# Reading an interface: changes to a minibinder for a YCII-related domain-containing protein

The target is a YCII-related domain-containing protein from Actinomycetes, and the binder is a 93-residue minibinder.

Target sequence: MKYLILIQSNPQSLAVWETLTEQQRTDFGLGHLRLTEEMRETGVLVASEGLGDPALATQVSVRDGETITSDGPFAEVKEHLAGFYLIDVADLGEAVAWAAKTPDAAYTRVEVRPVLDMSGWEF

Starting binder sequence, the first parent sequence: SREREVRRALENLERRFGGNEEFARALGEKYAEKGGELTLEDIFEIYFRFYLKSPRASNYPISIVSPDRQDIFKAAVELFIERHAEPALERAR

Computed backbone of the complex, before any changes:
Amino acid sequence: MKYLILIQSNPQSLAVWETLTEQQRTDFGLGHLRLTEEMRETGVLVASEGLGDPALATQVSVRDGETITSDGPFAEVKEHLAGFYLIDVADLGEAVAWAAKTPDAAYTRVEVRPVLDMSGWEF
Amino acid sequence: SREREVRRALENLERRFGGNEEFARALGEKYAEKGGELTLEDIFEIYFRFYLKSPRASNYPISIVSPDRQDIFKAAVELFIERHAEPALERAR
């Protein structure tokens, strides 16, 4: 079964980052390296990516056939996806165990969300 | 191609760190200590020490450590050492 481990950036997580020592920040990065290697060796890693700063985002909508864009996130949105791991594991409990190993879970929190299971569909 | 991706990664490293003598020295010293046999952990320890100083940098470790990018990044760092770290070590002698 596939699960996303979603890592969010918000005012709290950014404030926590400012409190970390240089060694804690380095260990944070190495924690992701080591977790990625463990997921790959175990065979559960499907894909992983970090996302750019929310200021790099473009909002896109269509109104009356016209494409409308605006730069950056909506001002009222405070929670932004920072990165993800997509994993293929036996169940939610196993996905939670992997999510608990993220450096981010130690300082803030991460989200585990199942990917919709489409295997039962007929065409 | 892989060669184009390595070149682009090197260009990004040079844009960020091309004039940073402390970064070049740290890489060159580790390279010499390891007899030219740097591990991914050696490289990423130094890279994160110099790069993860801003709040937004936490969002990037997942991408650059992905299996698809590790080899490209390692190759780019090795070229960076040849261009920037070996000369810096010679000047420090």
């Amino acid at each position: 079964m596939k699960y996303l481990i979603l890592i969010q950036s918000n005012p709290q997580s950014l404030a926590v980052w400012e409190t970390l020592t240089e060694q804690q920040r380095t260990d944070f990065g190495l924690g992701h390296l080591r977790l990625t290697e463990e997921m790959r060796e175990t065979g559960v890693l499907v894909a992983s990516e970090g996302l750019g700063d929310p200021a790099l985002a473009t909002q896109v909508s269509v109104r009356d056939g016209e494409t409308i864009t605006s730069d950056g996130p909506f001002a009222e949105v405070k929670e932004h996806l920072a990165g993800f791991y997509l994993i293929d594991v036996a169940d939610l409990g196993e996905a939670v165990a992997w999510a608990a190993k993220t450096p981010d879970a130690a300082y803030t929190r991460v989200e585990v969300r199942p990917v919709l299971d489409m295997s039962g569909w007929e065409f | 191609s892989r060669e184009r991706e390595v070149r682009r990664a090197l260009e990004n490293l040079e844009r960020r760190f091309g004039g940073n003598e402390e970064f070049a020295r740290a890489l060159g010293e580790k390279y010499a200590e390891k007899g030219g046999e740097l591990t991914l952990e050696d490289i990423f320890e130094i890279y994160f020490r110099f790069y993860l100083k801003s709040p937004r940098a936490s969002n990037y470790p997942i991408s650059i450590v992905s299996p698809d990018r590790q080899d490209i990044f390692k190759a780019a760092v090795e070229l960076f050492i040849e261009r920037h770290a070996e000369p810096a070590l010679e000047r420090a002698r």

The structures and every effect on binding given here are computed, best read as a prediction model's reasonable guesses and not as measurements.

## Trial 1

Assess whether F48M, a change in helix 3 of the binder, damages binding to the target.

Prediction: It does; binding suffers, and the parent sequence stays as it was. In the parent, the F48 ring lies against T26, G29 and L30 of the target. M48 keeps only T26, the pose shifts, and binder K53 loses its backbone hydrogen bond to target R25. A likely reason is that a flexible, non-aromatic chain covers this patch less well than a flat ring.

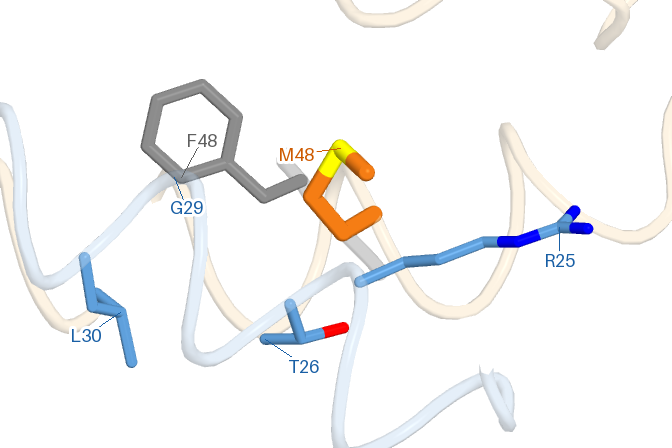
Close-up of F48M, with the old side chain in gray, the new one in orange and target residues R25, T26, G29 and L30 in blue. Only one of the repeated predictions is pictured each time, with dashes for its possible hydrogen bonds; a bond that most other predictions lack is treated as absent in the text.

## Trial 2

True or false: with F48L, the binder no longer binds the target as well as the parent sequence.

Prediction: True, it binds less well, and the change is dropped. L48 still touches target G29 and L30 but gives up T26, the contact that methionine kept. The pose shifts again, and the K53 backbone bond to target R25 is lost here too. Leucine is greasy enough for the site, so the probable shortfall is its smaller size and missing ring.

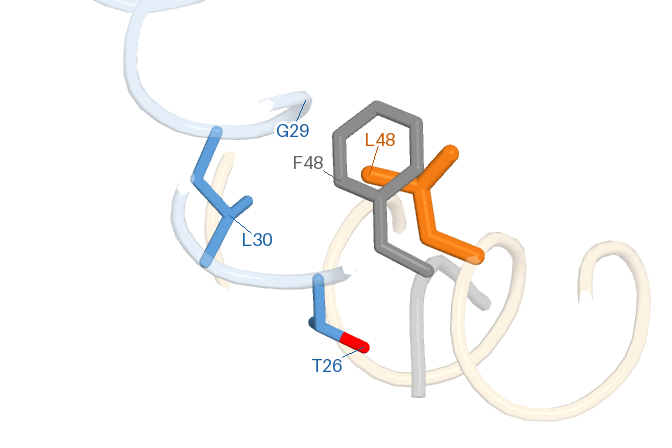
Close-up of F48L, with target residues T26, G29 and L30 drawn.

## Trial 3

Would E45Q and R69K together, in helices 3 and 5 of the binder, disrupt binding to the target?

Prediction: Yes, binding is disrupted, so neither change is kept. E45 rests on target T26 and L30; Q45 holds only L30. R69 forms a salt bridge with target E49, whereas K69 hardly reaches it. Losing that charge pairing may contribute, but the two changes came together and this trial cannot divide the blame.

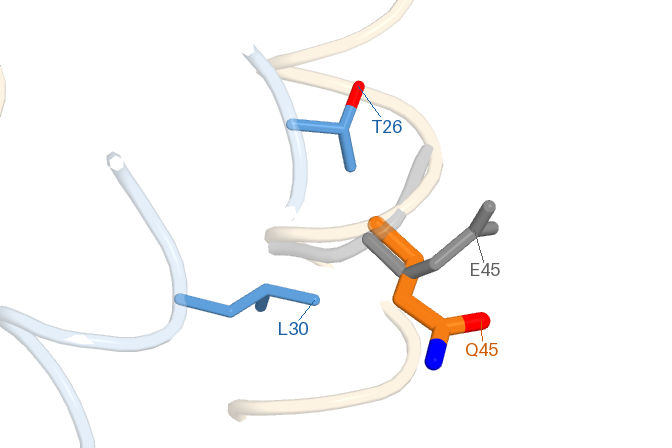
Close-up of E45Q, with target residues T26 and L30 drawn.

## Trial 4

Assess whether N59H and I72P together, in helices 4 and 5 of the binder, damage binding to the target.

Prediction: They don't; binding improves, and both changes enter the parent sequence. The contacts do not show why. N59 touches target A82 in the old parent, while H59 has no steady partner in the new model. Position 72 has none before or after. Nor can the gain be assigned to one change over the other.

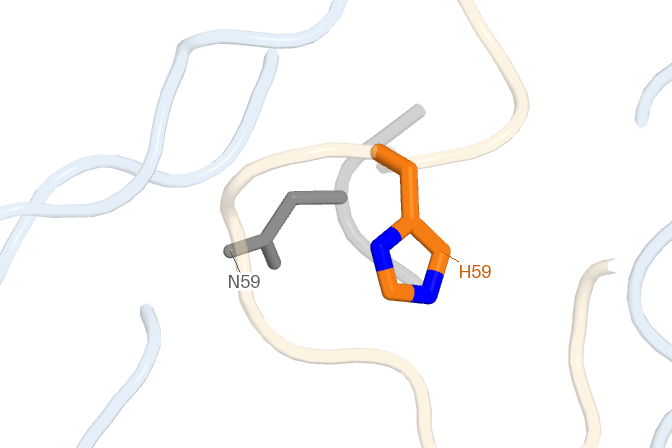
Close-up of N59H, with the old binder laid onto the new pose and no target residue close enough to be drawn.

## Trial 5

True or false: with P67D, in helix 5 of the binder, the binder no longer binds the target as well as the parent sequence.

Prediction: True, it binds far less well, and P67 stays. P67 nestles against target T36, R40 and L45. D67 gains a salt bridge with R40 but loses T36 and L45. The new charge pair apparently does not repay the loss of nonpolar contact, perhaps because a charged group is costly to place beside a leucine.

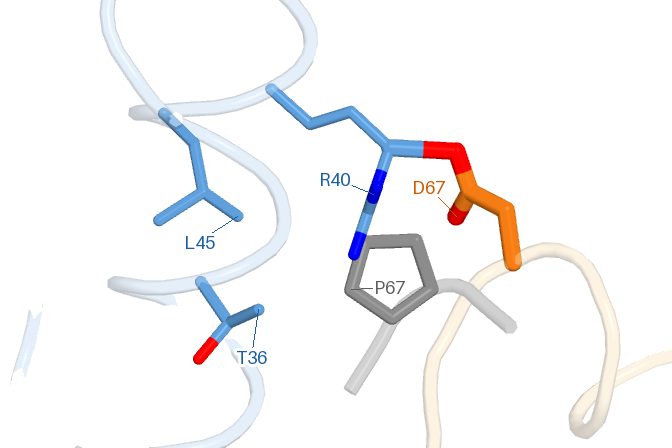
Close-up of P67D, with target residues T36, R40 and L45 drawn.

## Trial 6

Would I62L, in helix 4 of the binder, disrupt binding to the target?

Prediction: Yes, binding is disrupted, and I62 is retained. The contacts do not explain it: L62 keeps all of isoleucine's neighbors on the target, H32, S48, E49, G83 and Y85, and adds F84. The two side chains have the same atoms in a different branching, so the fit of their shape, more than their greasiness, may be what matters.

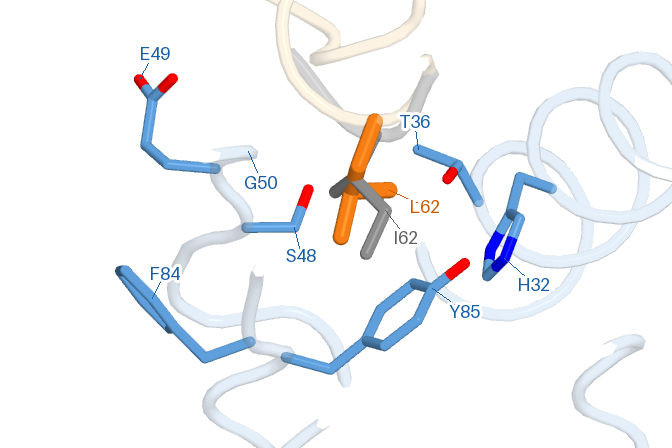
Close-up of I62L, with target residues H32, T36, S48, E49, G50, F84 and Y85 drawn.

## Trial 7

Assess whether S58R, in helix 4 of the binder, damages binding to the target.

Prediction: It doesn't; binding improves, and R58 joins H59 and P72 in the parent sequence. S58 only grazes target G52 and D53. R58 hydrogen-bonds to target S9 and S13 and lies against W17. Nearby, binder P55 now meets target L14, and H59 meets I7 and F28. Arginine's length and polarity plausibly suit a spot where two serines sit near a tryptophan.

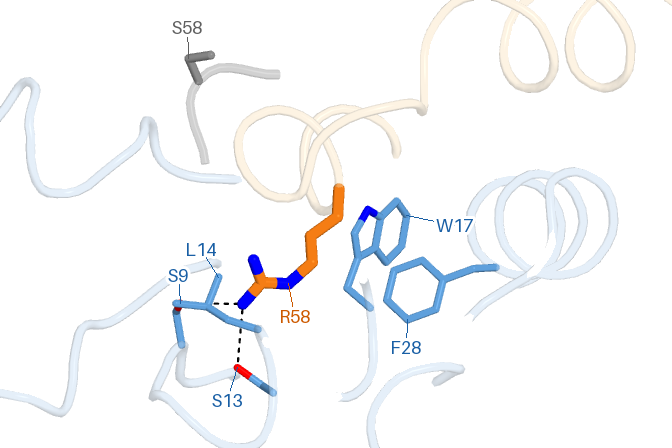
Close-up of S58R, with the old binder laid onto the new pose and target residues S9, S13, L14, W17 and F28 drawn.

## Trial 8

True or false: with F44V, in helix 3 of the binder, the binder no longer binds the target as well as the parent sequence.

Prediction: True, it binds far less well, and F44 stays. F44 sits on target L33; V44 touches L30 instead, and the pose shifts. Binder E45 and F48 both lose their contact with L30. Valine is much smaller than phenylalanine, so it probably leaves this greasy spot underfilled.

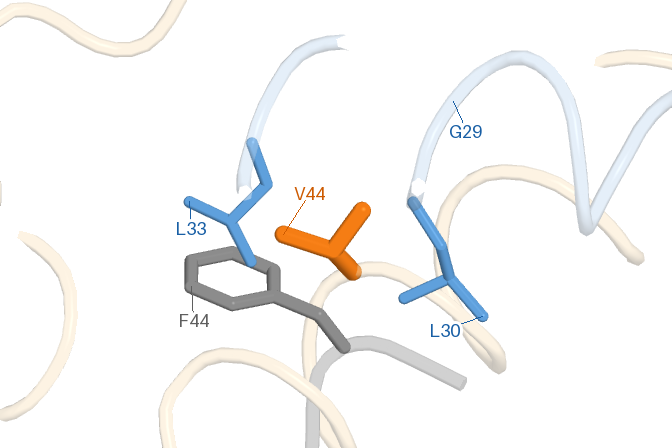
Close-up of F44V, with target residues G29, L30 and L33 drawn.

## Trial 9

Would L52Y and K53Y together, in the loop between binder helices 3 and 4, disrupt binding to the target?

Prediction: Yes, binding is severely disrupted, and neither change is kept. L52 lies on target W17 and R25, but Y52 finds no steady partner. K53 holds target R25 through a backbone hydrogen bond; Y53 loses that and packs against W17 instead. Two bulky rings may be too much for this short loop, though the pair does not show which one does the harm.

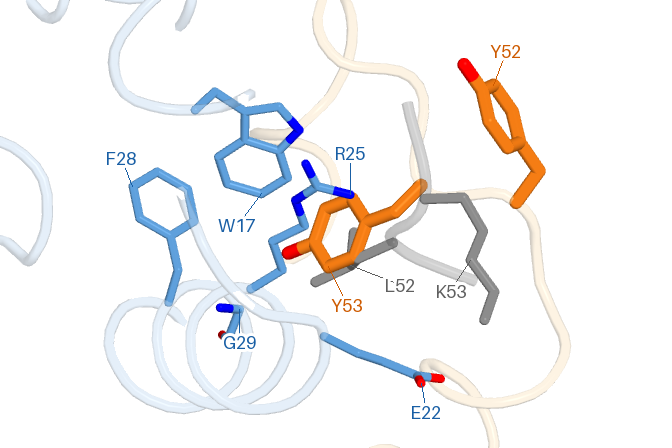
Close-up of L52Y and K53Y, with target residues W17, E22, R25, F28 and G29 drawn.

## Trial 10

Assess whether E45A, in helix 3 of the binder, damages binding to the target.

Prediction: It does; binding suffers badly, and E45 remains in the parent. E45 rests on target T26 and L30, which A45 can scarcely touch. The pose shifts, and the K53 backbone bond to target R25 disappears. Alanine removes both the length and the charge of glutamate, so this trial leaves open which of them matters.

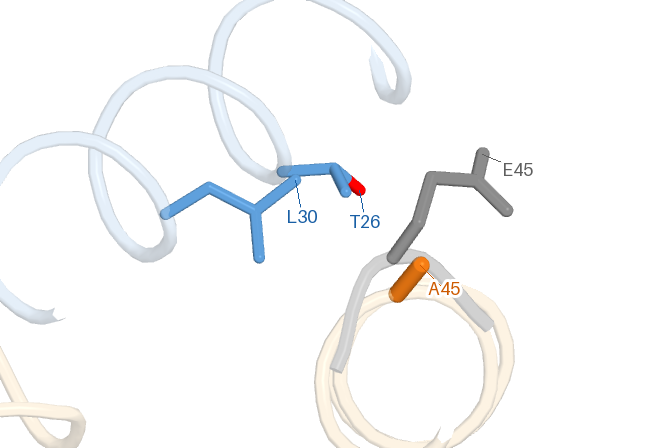
Close-up of E45A, with target residues T26 and L30 drawn.

## Trial 11

True or false: with E45Q alone, the binder no longer binds the target as well as the parent sequence.

Prediction: True, it binds far less well, and the change is dropped. Q45 keeps target L30 and loses T26. Farther off, R56 loses its salt bridge with target D53, and Q70 its hydrogen bond to target E37. Glutamine nearly matches glutamate in size, so the missing negative charge is a reasonable suspect, although E45 has no charge partner on the target in the model.

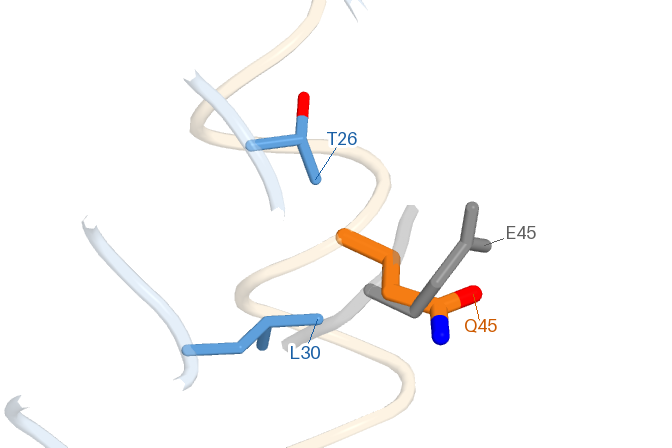
Close-up of the single change E45Q, with target residues T26 and L30 drawn.

## Trial 12

Would F44L, in helix 3 of the binder, disrupt binding to the target?

Prediction: Yes, binding is severely disrupted, and F44 is kept. L44 still packs against target L33, as F44 does, so that contact alone is not enough. Elsewhere, E45 loses target T26 and P67 loses T36. As with valine, the aromatic ring is gone, and its extra bulk is probably what the site misses.

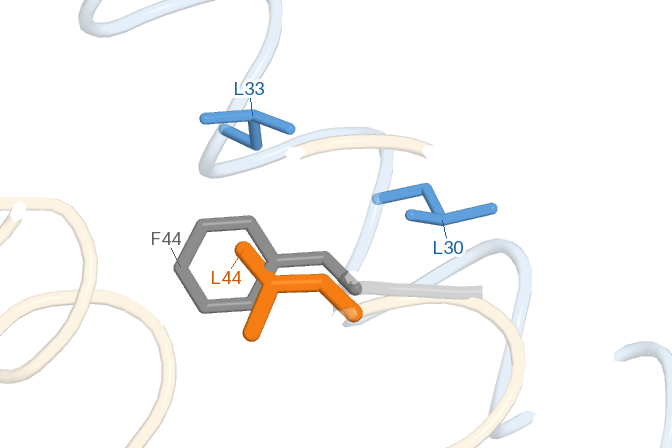
Close-up of F44L, with target residues L30 and L33 drawn.

## Trial 13

Assess whether K53A, in the binder loop, damages binding to the target.

Prediction: It does; binding suffers badly, and K53 stays. K53 reaches target R25 through its backbone, which alanine also has, yet the bond is gone in the model. Binder P55 also loses target L14 and W17. The effect therefore looks indirect: the smaller side chain may let the loop settle differently.

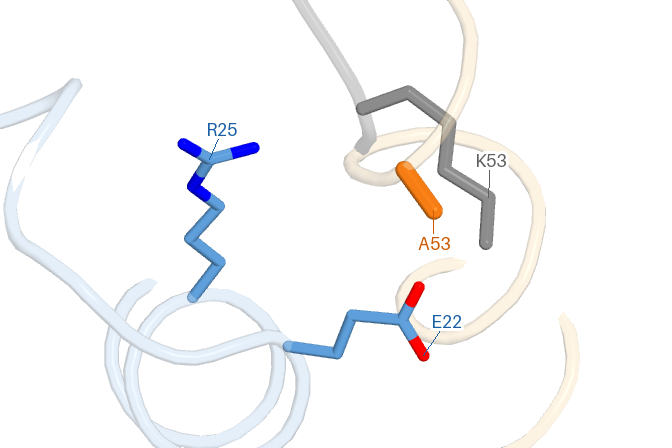
Close-up of K53A, with target residues E22 and R25 drawn.

## Trial 14

True or false: with V65I, in helix 4 of the binder, the binder no longer binds the target as well as the parent sequence.

Prediction: True, it binds far less well, and V65 is retained. V65 packs against target L33 and T36. I65 loses L33 and merely brushes T36 and S48. Isoleucine is just as greasy but one carbon larger, so the space here is probably too tight for it.

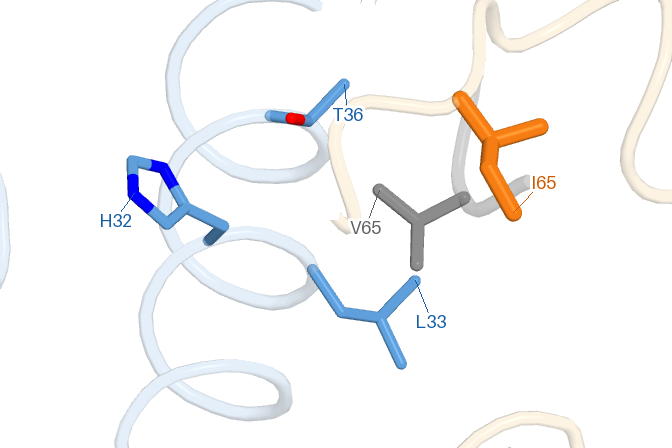
Close-up of V65I, with target residues H32, L33 and T36 drawn.

## Trial 15

Would P55M, at the start of binder helix 4, disrupt binding to the target?

Prediction: Yes, binding is severely disrupted, and P55 stays. P55 lies against target L14 and W17, while M55 has no steady contact. The K53 backbone bond to target R25 and the R56 salt bridge with target D53 go as well. Proline is rigid and methionine flexible, so the change may loosen the turn into the helix.

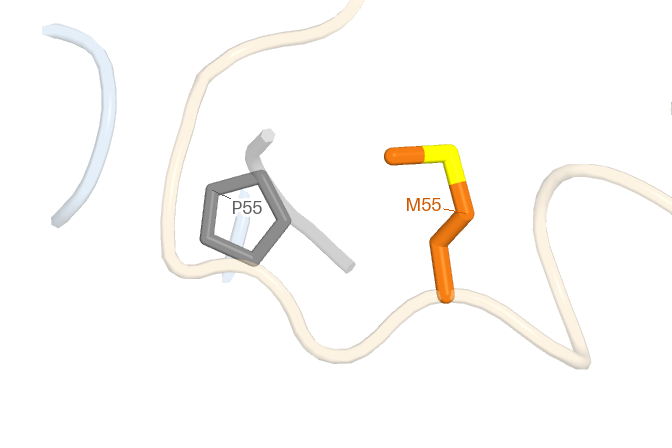
Close-up of P55M, with the old binder laid onto the new pose and no target residue close enough to be drawn.

## Trial 16

Assess whether F48M and R58L together, in helices 3 and 4 of the binder, damage binding to the target.

Prediction: They do; binding suffers badly, and the parent keeps F48 and R58. M48 again holds only target T26. L58 gives up S9, S13 and W17 for a contact with target D53, where a greasy side chain has no charge or hydrogen bond to offer. F48M was also unfavorable alone, but the share due to R58L is not isolated.

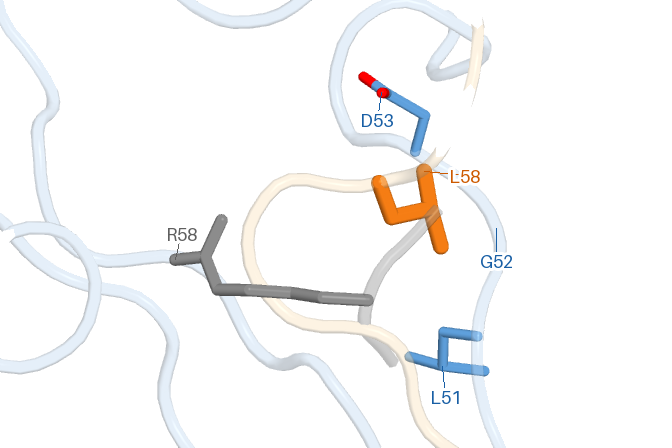
Close-up of R58L, with the old binder laid onto the new pose and target residues L51, G52 and D53 drawn.

## Trial 17

True or false: with R58Y, in helix 4 of the binder, the binder no longer binds the target as well as the parent sequence.

Prediction: True, it binds less well, and R58 stays. Y58 keeps the hydrogen bond to target S9 and the contact with W17, but loses the bond to S13. Binder P55 also loses L14 and W17. Tyrosine brings an aromatic ring but less hydrogen-bonding capacity than arginine, which may account for the drop.

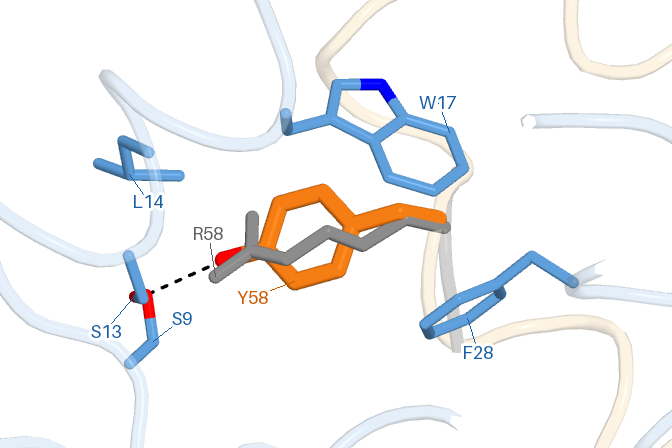
Close-up of R58Y, with target residues S9, S13, L14, W17 and F28 drawn.

The best design overall is the parent left after this trial: the starting binder with S58R, N59H and I72P, predicted to bind far better than the start.

Final binder sequence: SREREVRRALENLERRFGGNEEFARALGEKYAEKGGELTLEDIFEIYFRFYLKSPRARHYPISIVSPDRQDPFKAAVELFIERHAEPALERAR

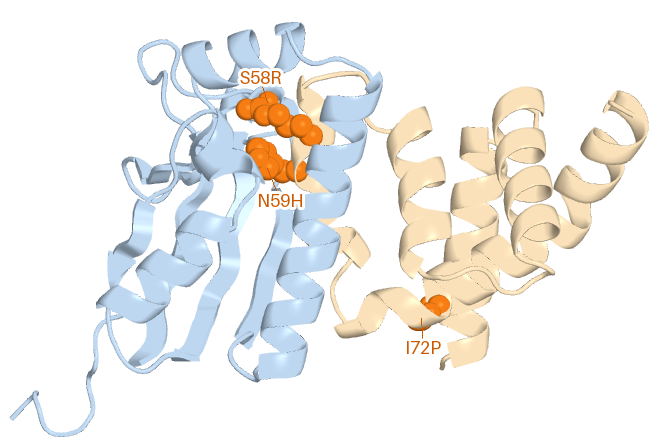
The whole final complex, with the target in pale blue, the binder in pale orange and the side chains that differ from the start as orange spheres.

## What this target wants from a binder

The predictions favor large aromatic side chains at binder positions 44 and 48, facing target T26, G29, L30 and L33. No smaller or non-aromatic replacement tried there holds up. Between them, position 45 favors glutamate: glutamine and alanine both weaken the predicted binding.

In the loop, K53 and P55 are best left alone. L52 was changed only together with K53, so its own importance is less certain. In helix 4, I62 and V65 call for exact shape, since even closely related greasy residues do worse. In helix 5, P67 favors a compact nonpolar residue over a charge, even with target R40 nearby.

Position 58 favors a long, polar side chain that reaches target S9 and S13 while lying on W17. Arginine does better than serine or tyrosine, and leucine fared badly alongside F48M. H59 and P72 came in together, so their separate value is unknown, though in the final model H59 contacts target I7, F28, A82 and D104.

The model also shows charge pairs from binder E41 to target R34, R56 to D53 and R69 to E49. They look worth keeping, but none was tested alone. What to avoid, on these predictions, is trimming the aromatic residues, disturbing the loop, or trading a snug nonpolar contact for a new charge.